Side-chain requirements for a nanobody against a NIPSNAP domain-containing protein

The starting design was a nanobody modelled with its three binding loops, CDR1 to CDR3, against the helices and strands of a NIPSNAP domain-containing protein from Actinomycetes. Nothing here rests on binding measurements; all structures and effects were predicted.

Target sequence: MYYEIRRYRTRPGRREEWVRYMEDVVLPFQTSLGMDVTASFTDEEDEDGYVWIRRFEDEAHGKALYEAVYEHDRWKNEIGPAVHGLLLVEESVVTRVTPTPASPLR

Starting binder sequence: EVQLVESGGGLVQPGGSLRLSCAASGFDLLYYSMSWVRQAPGKGLEWIGRIDFMGTVVYNPSLQSLVTISRDNSKNTLYLQMNSLRAEDTATYYCARVDSGRGGMDYWGQGTTVTVSS

The two are predicted to dock like this:
Amino acid sequence: MYYEIRRYRTRPGRREEWVRYMEDVVLPFQTSLGMDVTASFTDEEDEDGYVWIRRFEDEAHGKALYEAVYEHDRWKNEIGPAVHGLLLVEESVVTRVTPTPASPLR
Amino acid sequence: EVQLVESGGGLVQPGGSLRLSCAASGFDLLYYSMSWVRQAPGKGLEWIGRIDFMGTVVYNPSLQSLVTISRDNSKNTLYLQMNSLRAEDTATYYCARVDSGRGGMDYWGQGTTVTVSS
């Protein structure tokens, strides 16, 4: 099992709009397909910064979820383009992490 | 070891079509943004487009009607479909992996050469 810590940067001044789209569209869509979303945050020091966390059971589970979400017609034709309109996608940083033995999140 | 190997280049007549392939090894394409870039003889690099880690494709607007970028995750392979080729599309075509968060490209293929000639 592993987590992804995903750090995004919105286009200038678009963070409030991004949070609404994320919570109204992106999160319901991904969770309906089985994505395990752990948490989401706004960055207190970068007004355009957004952080969220996903959990995966193993590598095979992660690959299946990526395919289910990102190869889905709704993602390709609607959600993906909208995300690009709100985020500087090339500035995204994804860090894969594994819990330490005493981590409260397992 | 991360490797990118382009193939499918060659000689093609004006008006023709060609599909280039980029076979990736040492990492899964599924998790990365990938770009196609070309370099015509005696010219600088020209960005063609990118497929991002979410599967969304962004094109150079001047080339958008001529090219299609896709990938096949089961073969770990990136594709560039080119249509209605012209002499000015003669170039070496490269695929490259986008370095997440840093804006550049960290691994490049060797390139495959396309020559459009009557």

Numbering is sequential along each chain, without an antibody scheme. In CDR1, Asp28 formed a salt bridge with target Lys63 but lay near the like-charged Glu59. Binder Leu30 and Tyr31 rested on target Tyr66, with Tyr31 also hydrogen bonding to target Glu59. In CDR2, Met54 sat among target Tyr70, Trp75, Val83 and Val89, while binder Asp52 and Thr56 met target His84. In CDR3, Ser100 and Gly101 hydrogen bonded to the backbone of target Ser92. Each round made swaps in the best binder so far, the parent sequence.

Round 1 introduced Tyr31Trp + Phe53Leu, and predicted affinity decreased sharply. Binder Tyr31 had engaged a target helix, and binder Phe53 had grazed a patch including target Arg6 and Tyr8. The variant could not be placed reliably, so its contacts offered no explanation.

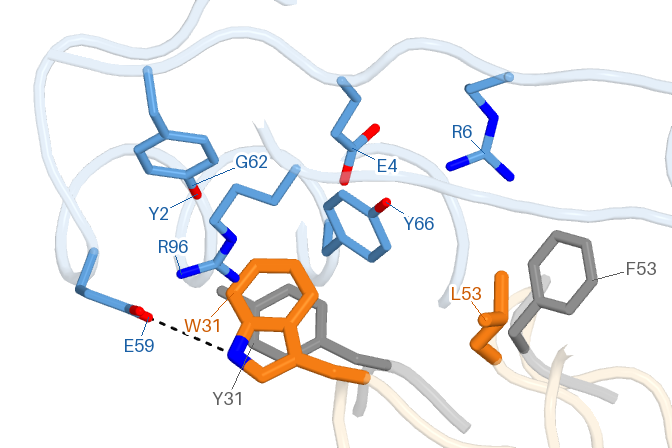
Binder Tyr31Trp + Phe53Leu (old side chains gray, new orange) near target Arg6, Glu59 and Tyr66 (blue). Throughout, dashed lines are the polar contacts of just the one model drawn; the text counts only contacts that most of the models share.

With Leu30His + Val58Lys, round 2 also gave a large decrease in predicted affinity. Binder Leu30 had lain against target Lys63 and Tyr66, whereas binder Val58 had no stable contact. Polar histidine may have suited that surface poorly, but the modelled complex was too uncertain to tell.

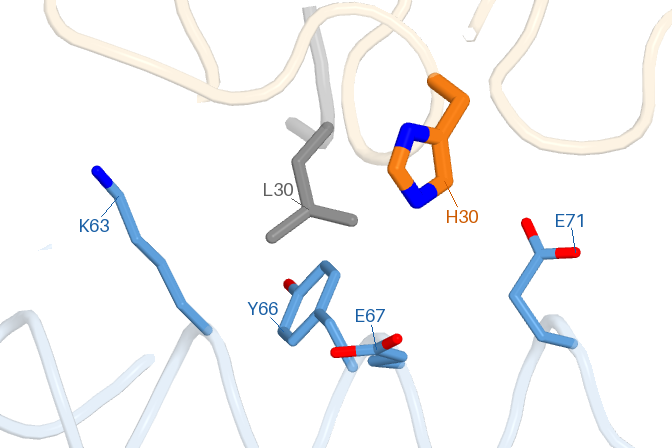
Leu30His beside target Lys63, Tyr66 and Glu67.

In round 3, Thr56Met + Gly101Arg increased predicted affinity and became the parent sequence. Threonine had touched only target His84, while the longer methionine also reached Gly80 and Pro81. Arginine gave up glycine's backbone bond to target Ser92 and only brushed Val93 and Thr95. Broader nonpolar contact with the helix was a plausible cause, although neither swap was tested alone.

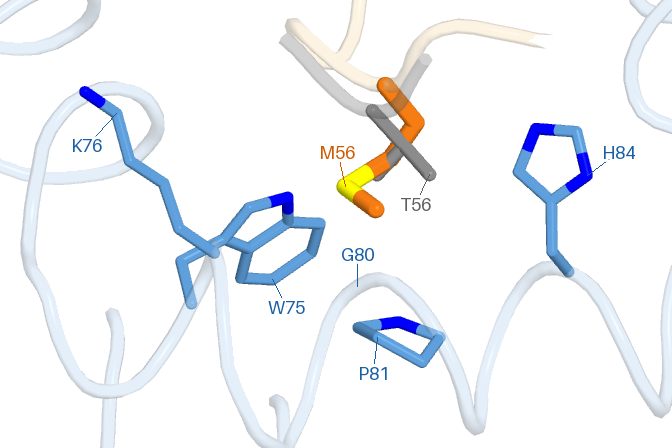
Thr56Met beside target Gly80, Pro81 and His84.

Round 4 tried Tyr31Gly + Met56Tyr, which greatly decreased predicted affinity. Glycine, lacking a side chain, lost the hydrogen bond to target Glu59 and most contact with Tyr66. Tyrosine at binder position 56 covered the same residues as methionine, but a salt bridge from framework Arg71 to target Glu71 disappeared.

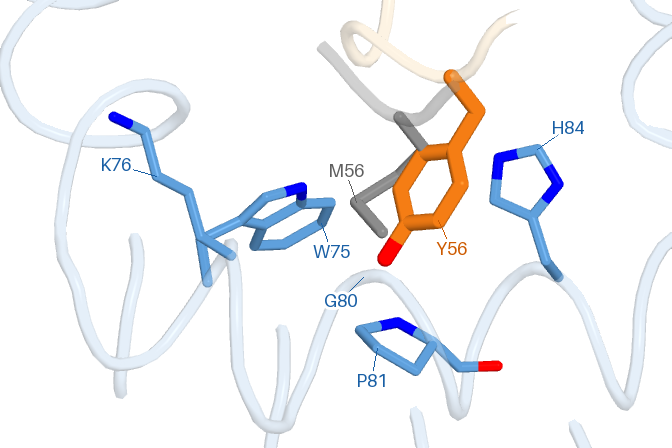
Met56Tyr with target Gly80, Pro81 and His84.

Tyr32His + Ser33Met + Gly103Lys, in round 5, left predicted affinity essentially unchanged, and the parent sequence stayed. None of the original residues had contacted the target consistently. The new methionine reached target Val89 and Glu90, the lysine grazed Glu91, and the histidine remained uninvolved. Losses elsewhere, including the salt bridge of binder Arg71, may have cancelled these gains.

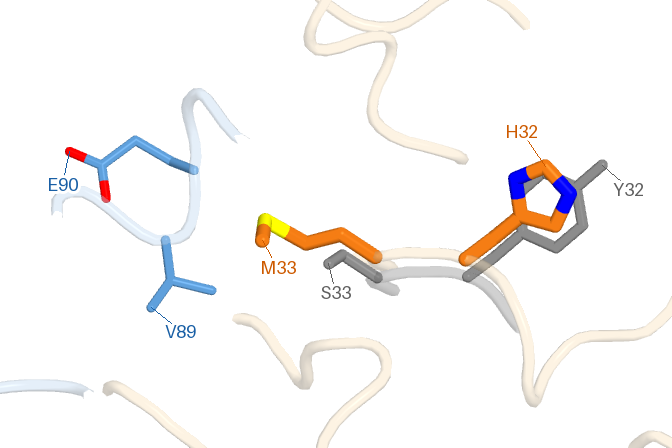
Tyr32His + Ser33Met near target Val89 and Glu90.

Round 6 paired Leu30Ile + Tyr31Gly, and predicted affinity decreased. Isoleucine kept target Tyr66 but exchanged Lys63 for Glu67, and glycine again left Tyr66 largely uncovered. Both glycine variants thus suggested that binder position 31 needed a side chain.

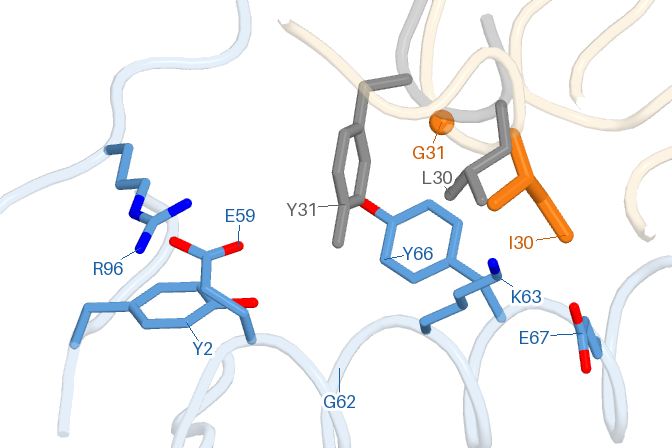
Leu30Ile + Tyr31Gly with target Lys63, Tyr66 and Glu67.

In round 7, Leu30Ile + Met56Thr + Ser100Thr decreased predicted affinity. Restoring threonine at binder position 56 gave up target Gly80 and Pro81, while isoleucine shifted as before and binder Thr100 made a backbone hydrogen bond to target Val94. This was consistent with a benefit from binder Met56, without isolating it.

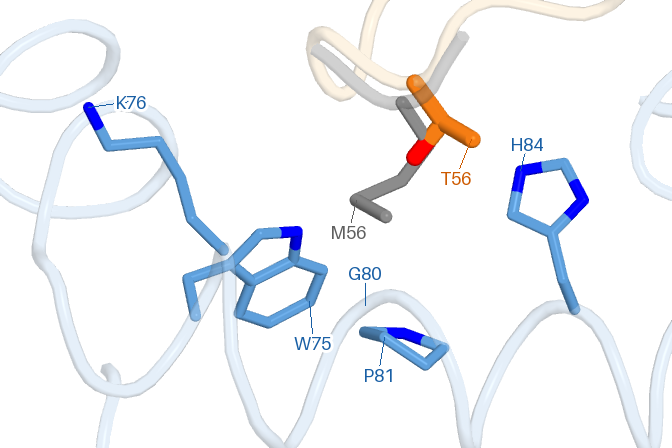
Met56Thr beside target Gly80, Pro81 and His84.

Round 8 brought Tyr31Trp + Phe53Trp + Met54Leu and a steep decrease in predicted affinity. Both tryptophans touched more target residues than their predecessors, so wider contact was not enough. Leucine lost methionine's contacts with target Tyr8 and Val83 while gaining Val89. A branched side chain may have fitted this hydrophobic pocket less well than a flexible, unbranched one.

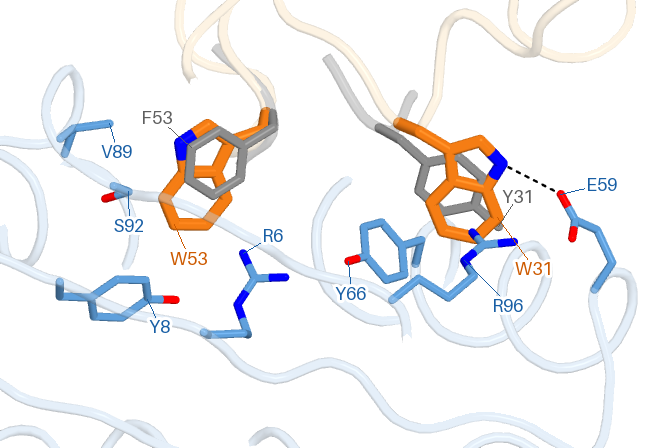
Tyr31Trp + Phe53Trp with target Arg6, Tyr8, Glu59 and Tyr66.

For Leu30Ile + Met56Tyr + Ser100Thr in round 9, predicted affinity decreased. Tyrosine reached nothing beyond methionine's partners, and threonine added a hydrogen bond to the backbone of target Ser92. Isoleucine again lost target Lys63, a possible cost in all three variants carrying it.

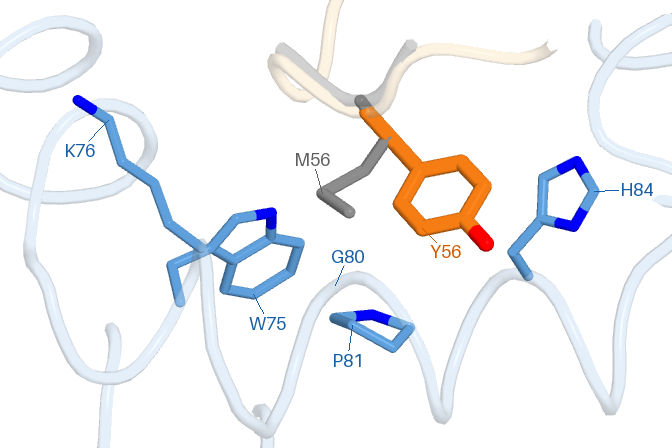
Met56Tyr near target Trp75, Pro81 and His84.

Round 10 introduced Leu29Ile + Tyr31Met + Gly103Lys; predicted affinity increased, and all three entered the parent sequence. Methionine lost the hydrogen bond to target Glu59 but lay against Gly62 and Tyr66, suggesting that the bond was dispensable. Where glycine had made no contact, lysine hydrogen bonded to the backbone of target Glu91 and Ser92. Binder residue 29 remained outside the interface. The same lysine had accompanied no improvement in round 5, so any contribution probably depended on its surroundings.

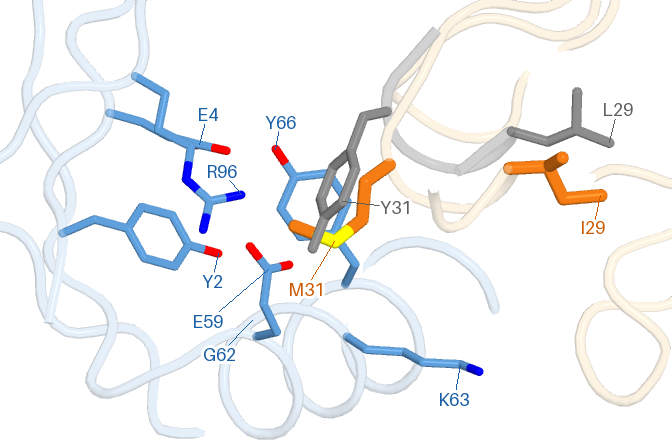
Leu29Ile + Tyr31Met with target Glu59, Gly62 and Tyr66.

In round 11, Asp28Phe + Met31Glu decreased predicted affinity. Phenylalanine still touched target Lys63 but could not pair with its charge. Glutamate formed a salt bridge with target Arg96, yet lost Gly62 and approached Glu59, where repulsion may have offset the gain.

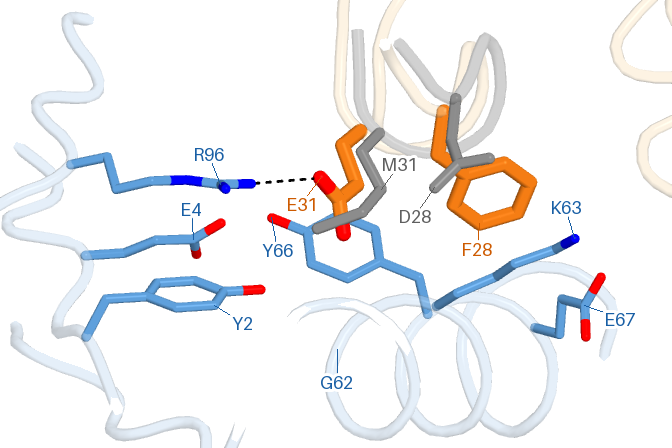
Asp28Phe + Met31Glu near target Lys63, Tyr66 and Arg96.

Asp28Ala + Ser100Phe + Lys103Ile followed in round 12, with a decrease in predicted affinity. Alanine removed the salt bridge to target Lys63, and isoleucine lost lysine's hold on target Glu91 and Ser92. Phenylalanine rested on target Val94 and bonded through its backbone, apparently too little compensation for those polar contacts.

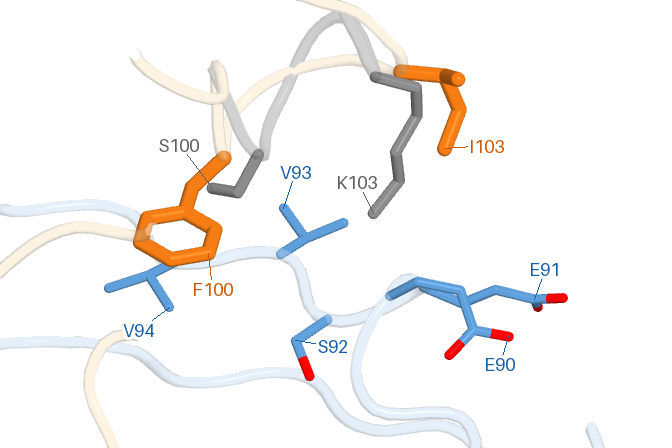
Ser100Phe + Lys103Ile with target Glu91, Ser92 and Val94.

Round 13 tested Asp28Trp + Met54Tyr + Arg101Leu, and predicted affinity decreased. The salt bridge to target Lys63 was again lost, while leucine retained arginine's contact with target Val93. Tyrosine lost target Tyr8, Val83 and the hydrogen bond to Trp75, perhaps because a rigid ring could not follow the pocket's shape.

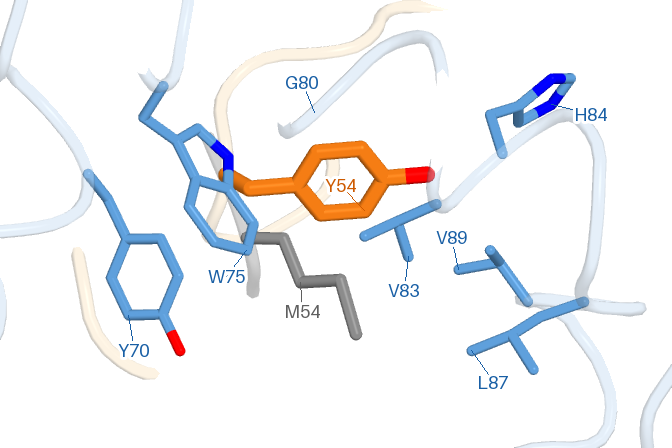
Met54Tyr among target Tyr70, Trp75, Val83 and Val89.

With Leu30Arg + Phe53His + Met54Phe in round 14, predicted affinity decreased greatly. Binder Phe53 had covered target Arg6, Tyr8, Val89 and Ser92, whereas histidine reached only Val94. The new phenylalanine stayed in the pocket but lost target Tyr70. Arginine bonded to the backbone of target Lys63, while binder Asp28 lost its salt bridge there.

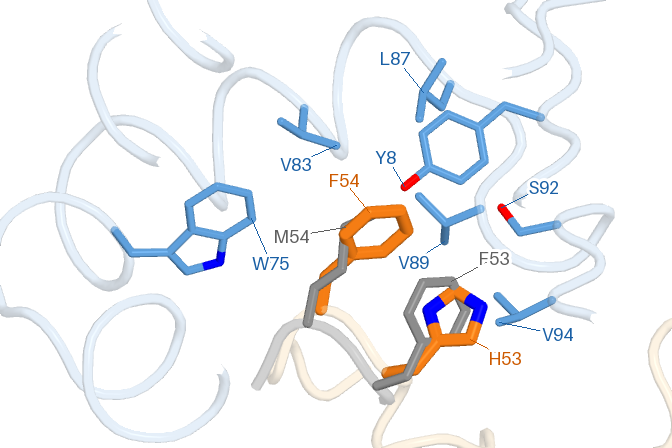
Phe53His + Met54Phe with target Tyr8, Trp75 and Val94.

In round 15, Phe53Asn + Met54Val + Ser100Ile produced a large decrease in predicted affinity. Asparagine made only a hydrogen bond to target Arg6, and valine fell short of target Tyr8 and Tyr70, probably leaving the hydrophobic site underfilled. Isoleucine traded serine's hydrogen bond for contact with target Val93 and Val94, and binder Lys103 lost its hydrogen bonds.

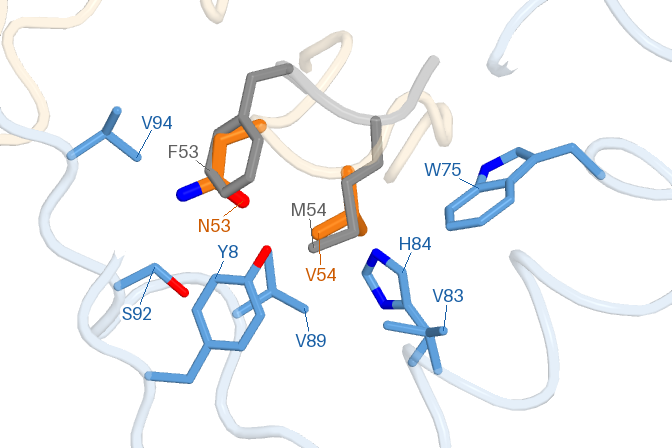
Phe53Asn + Met54Val near target Tyr8, Trp75 and Val89.

Round 16 introduced Arg50Asn + Asp52Trp, which decreased predicted affinity. Arginine had only grazed target Glu90, and asparagine made no lasting contact. Tryptophan replaced aspartate's hydrogen bond to target His84 with contacts to Val89 and Glu90. Its bulk may have disturbed binder Met54 and Lys103, which both lost contacts.

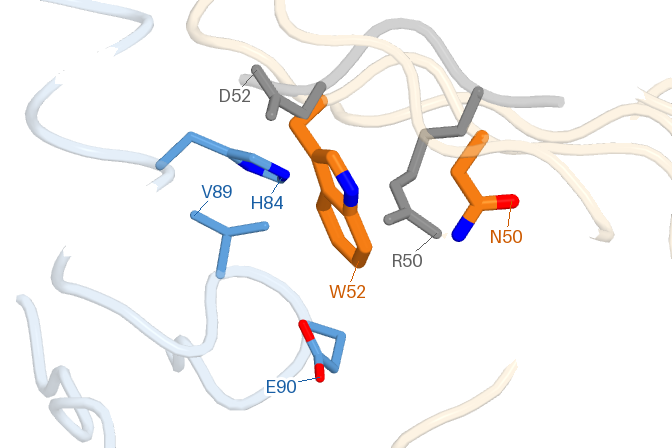
Arg50Asn + Asp52Trp with target His84, Val89 and Glu90.

The best design came from round 10 and carried Leu29Ile + Tyr31Met + Thr56Met + Gly101Arg + Gly103Lys. Its predicted affinity was far above that of the start, and its interface was modelled with confidence.

Final binder sequence: EVQLVESGGGLVQPGGSLRLSCAASGFDILMYSMSWVRQAPGKGLEWIGRIDFMGMVVYNPSLQSLVTISRDNSKNTLYLQMNSLRAEDTATYYCARVDSRRKGMDYWGQGTTVTVSS

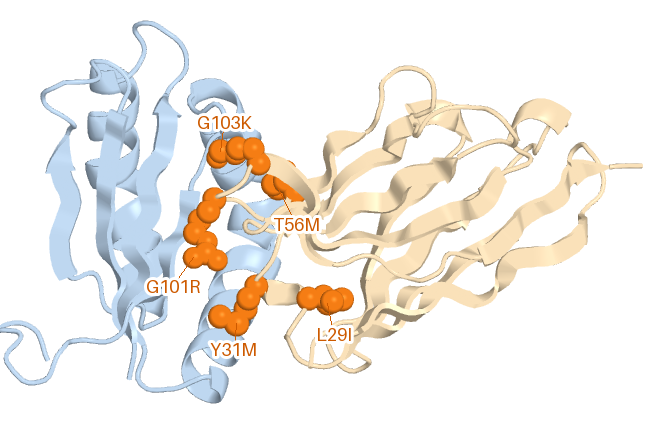
The final complex, with the target pale blue, the binder pale orange and side chains changed from the start as orange spheres.

Because swaps always came in groups, preferences at single positions remained inferences. The predictions favored a hydrophobic CDR2 center, with Phe53 over target Tyr8 and Val89, flexible Met54 in the target's Trp75 pocket, and Met56 along target Gly80, Pro81 and His84. In CDR1 they favored medium-sized nonpolar side chains, Leu30 and Met31, against target Tyr66. Polar contacts completed the preferred interface: binder Asp28 with target Lys63, binder Asp52 with target His84, framework Arg71 and Asn73 with target Glu71, and binder Ser100 and Lys103 with the target backbone. The predictions disfavored designs that replaced Leu30, Phe53 or Met54, removed the charge at 28, 52 or 103, or put glycine, tryptophan or glutamate at 31.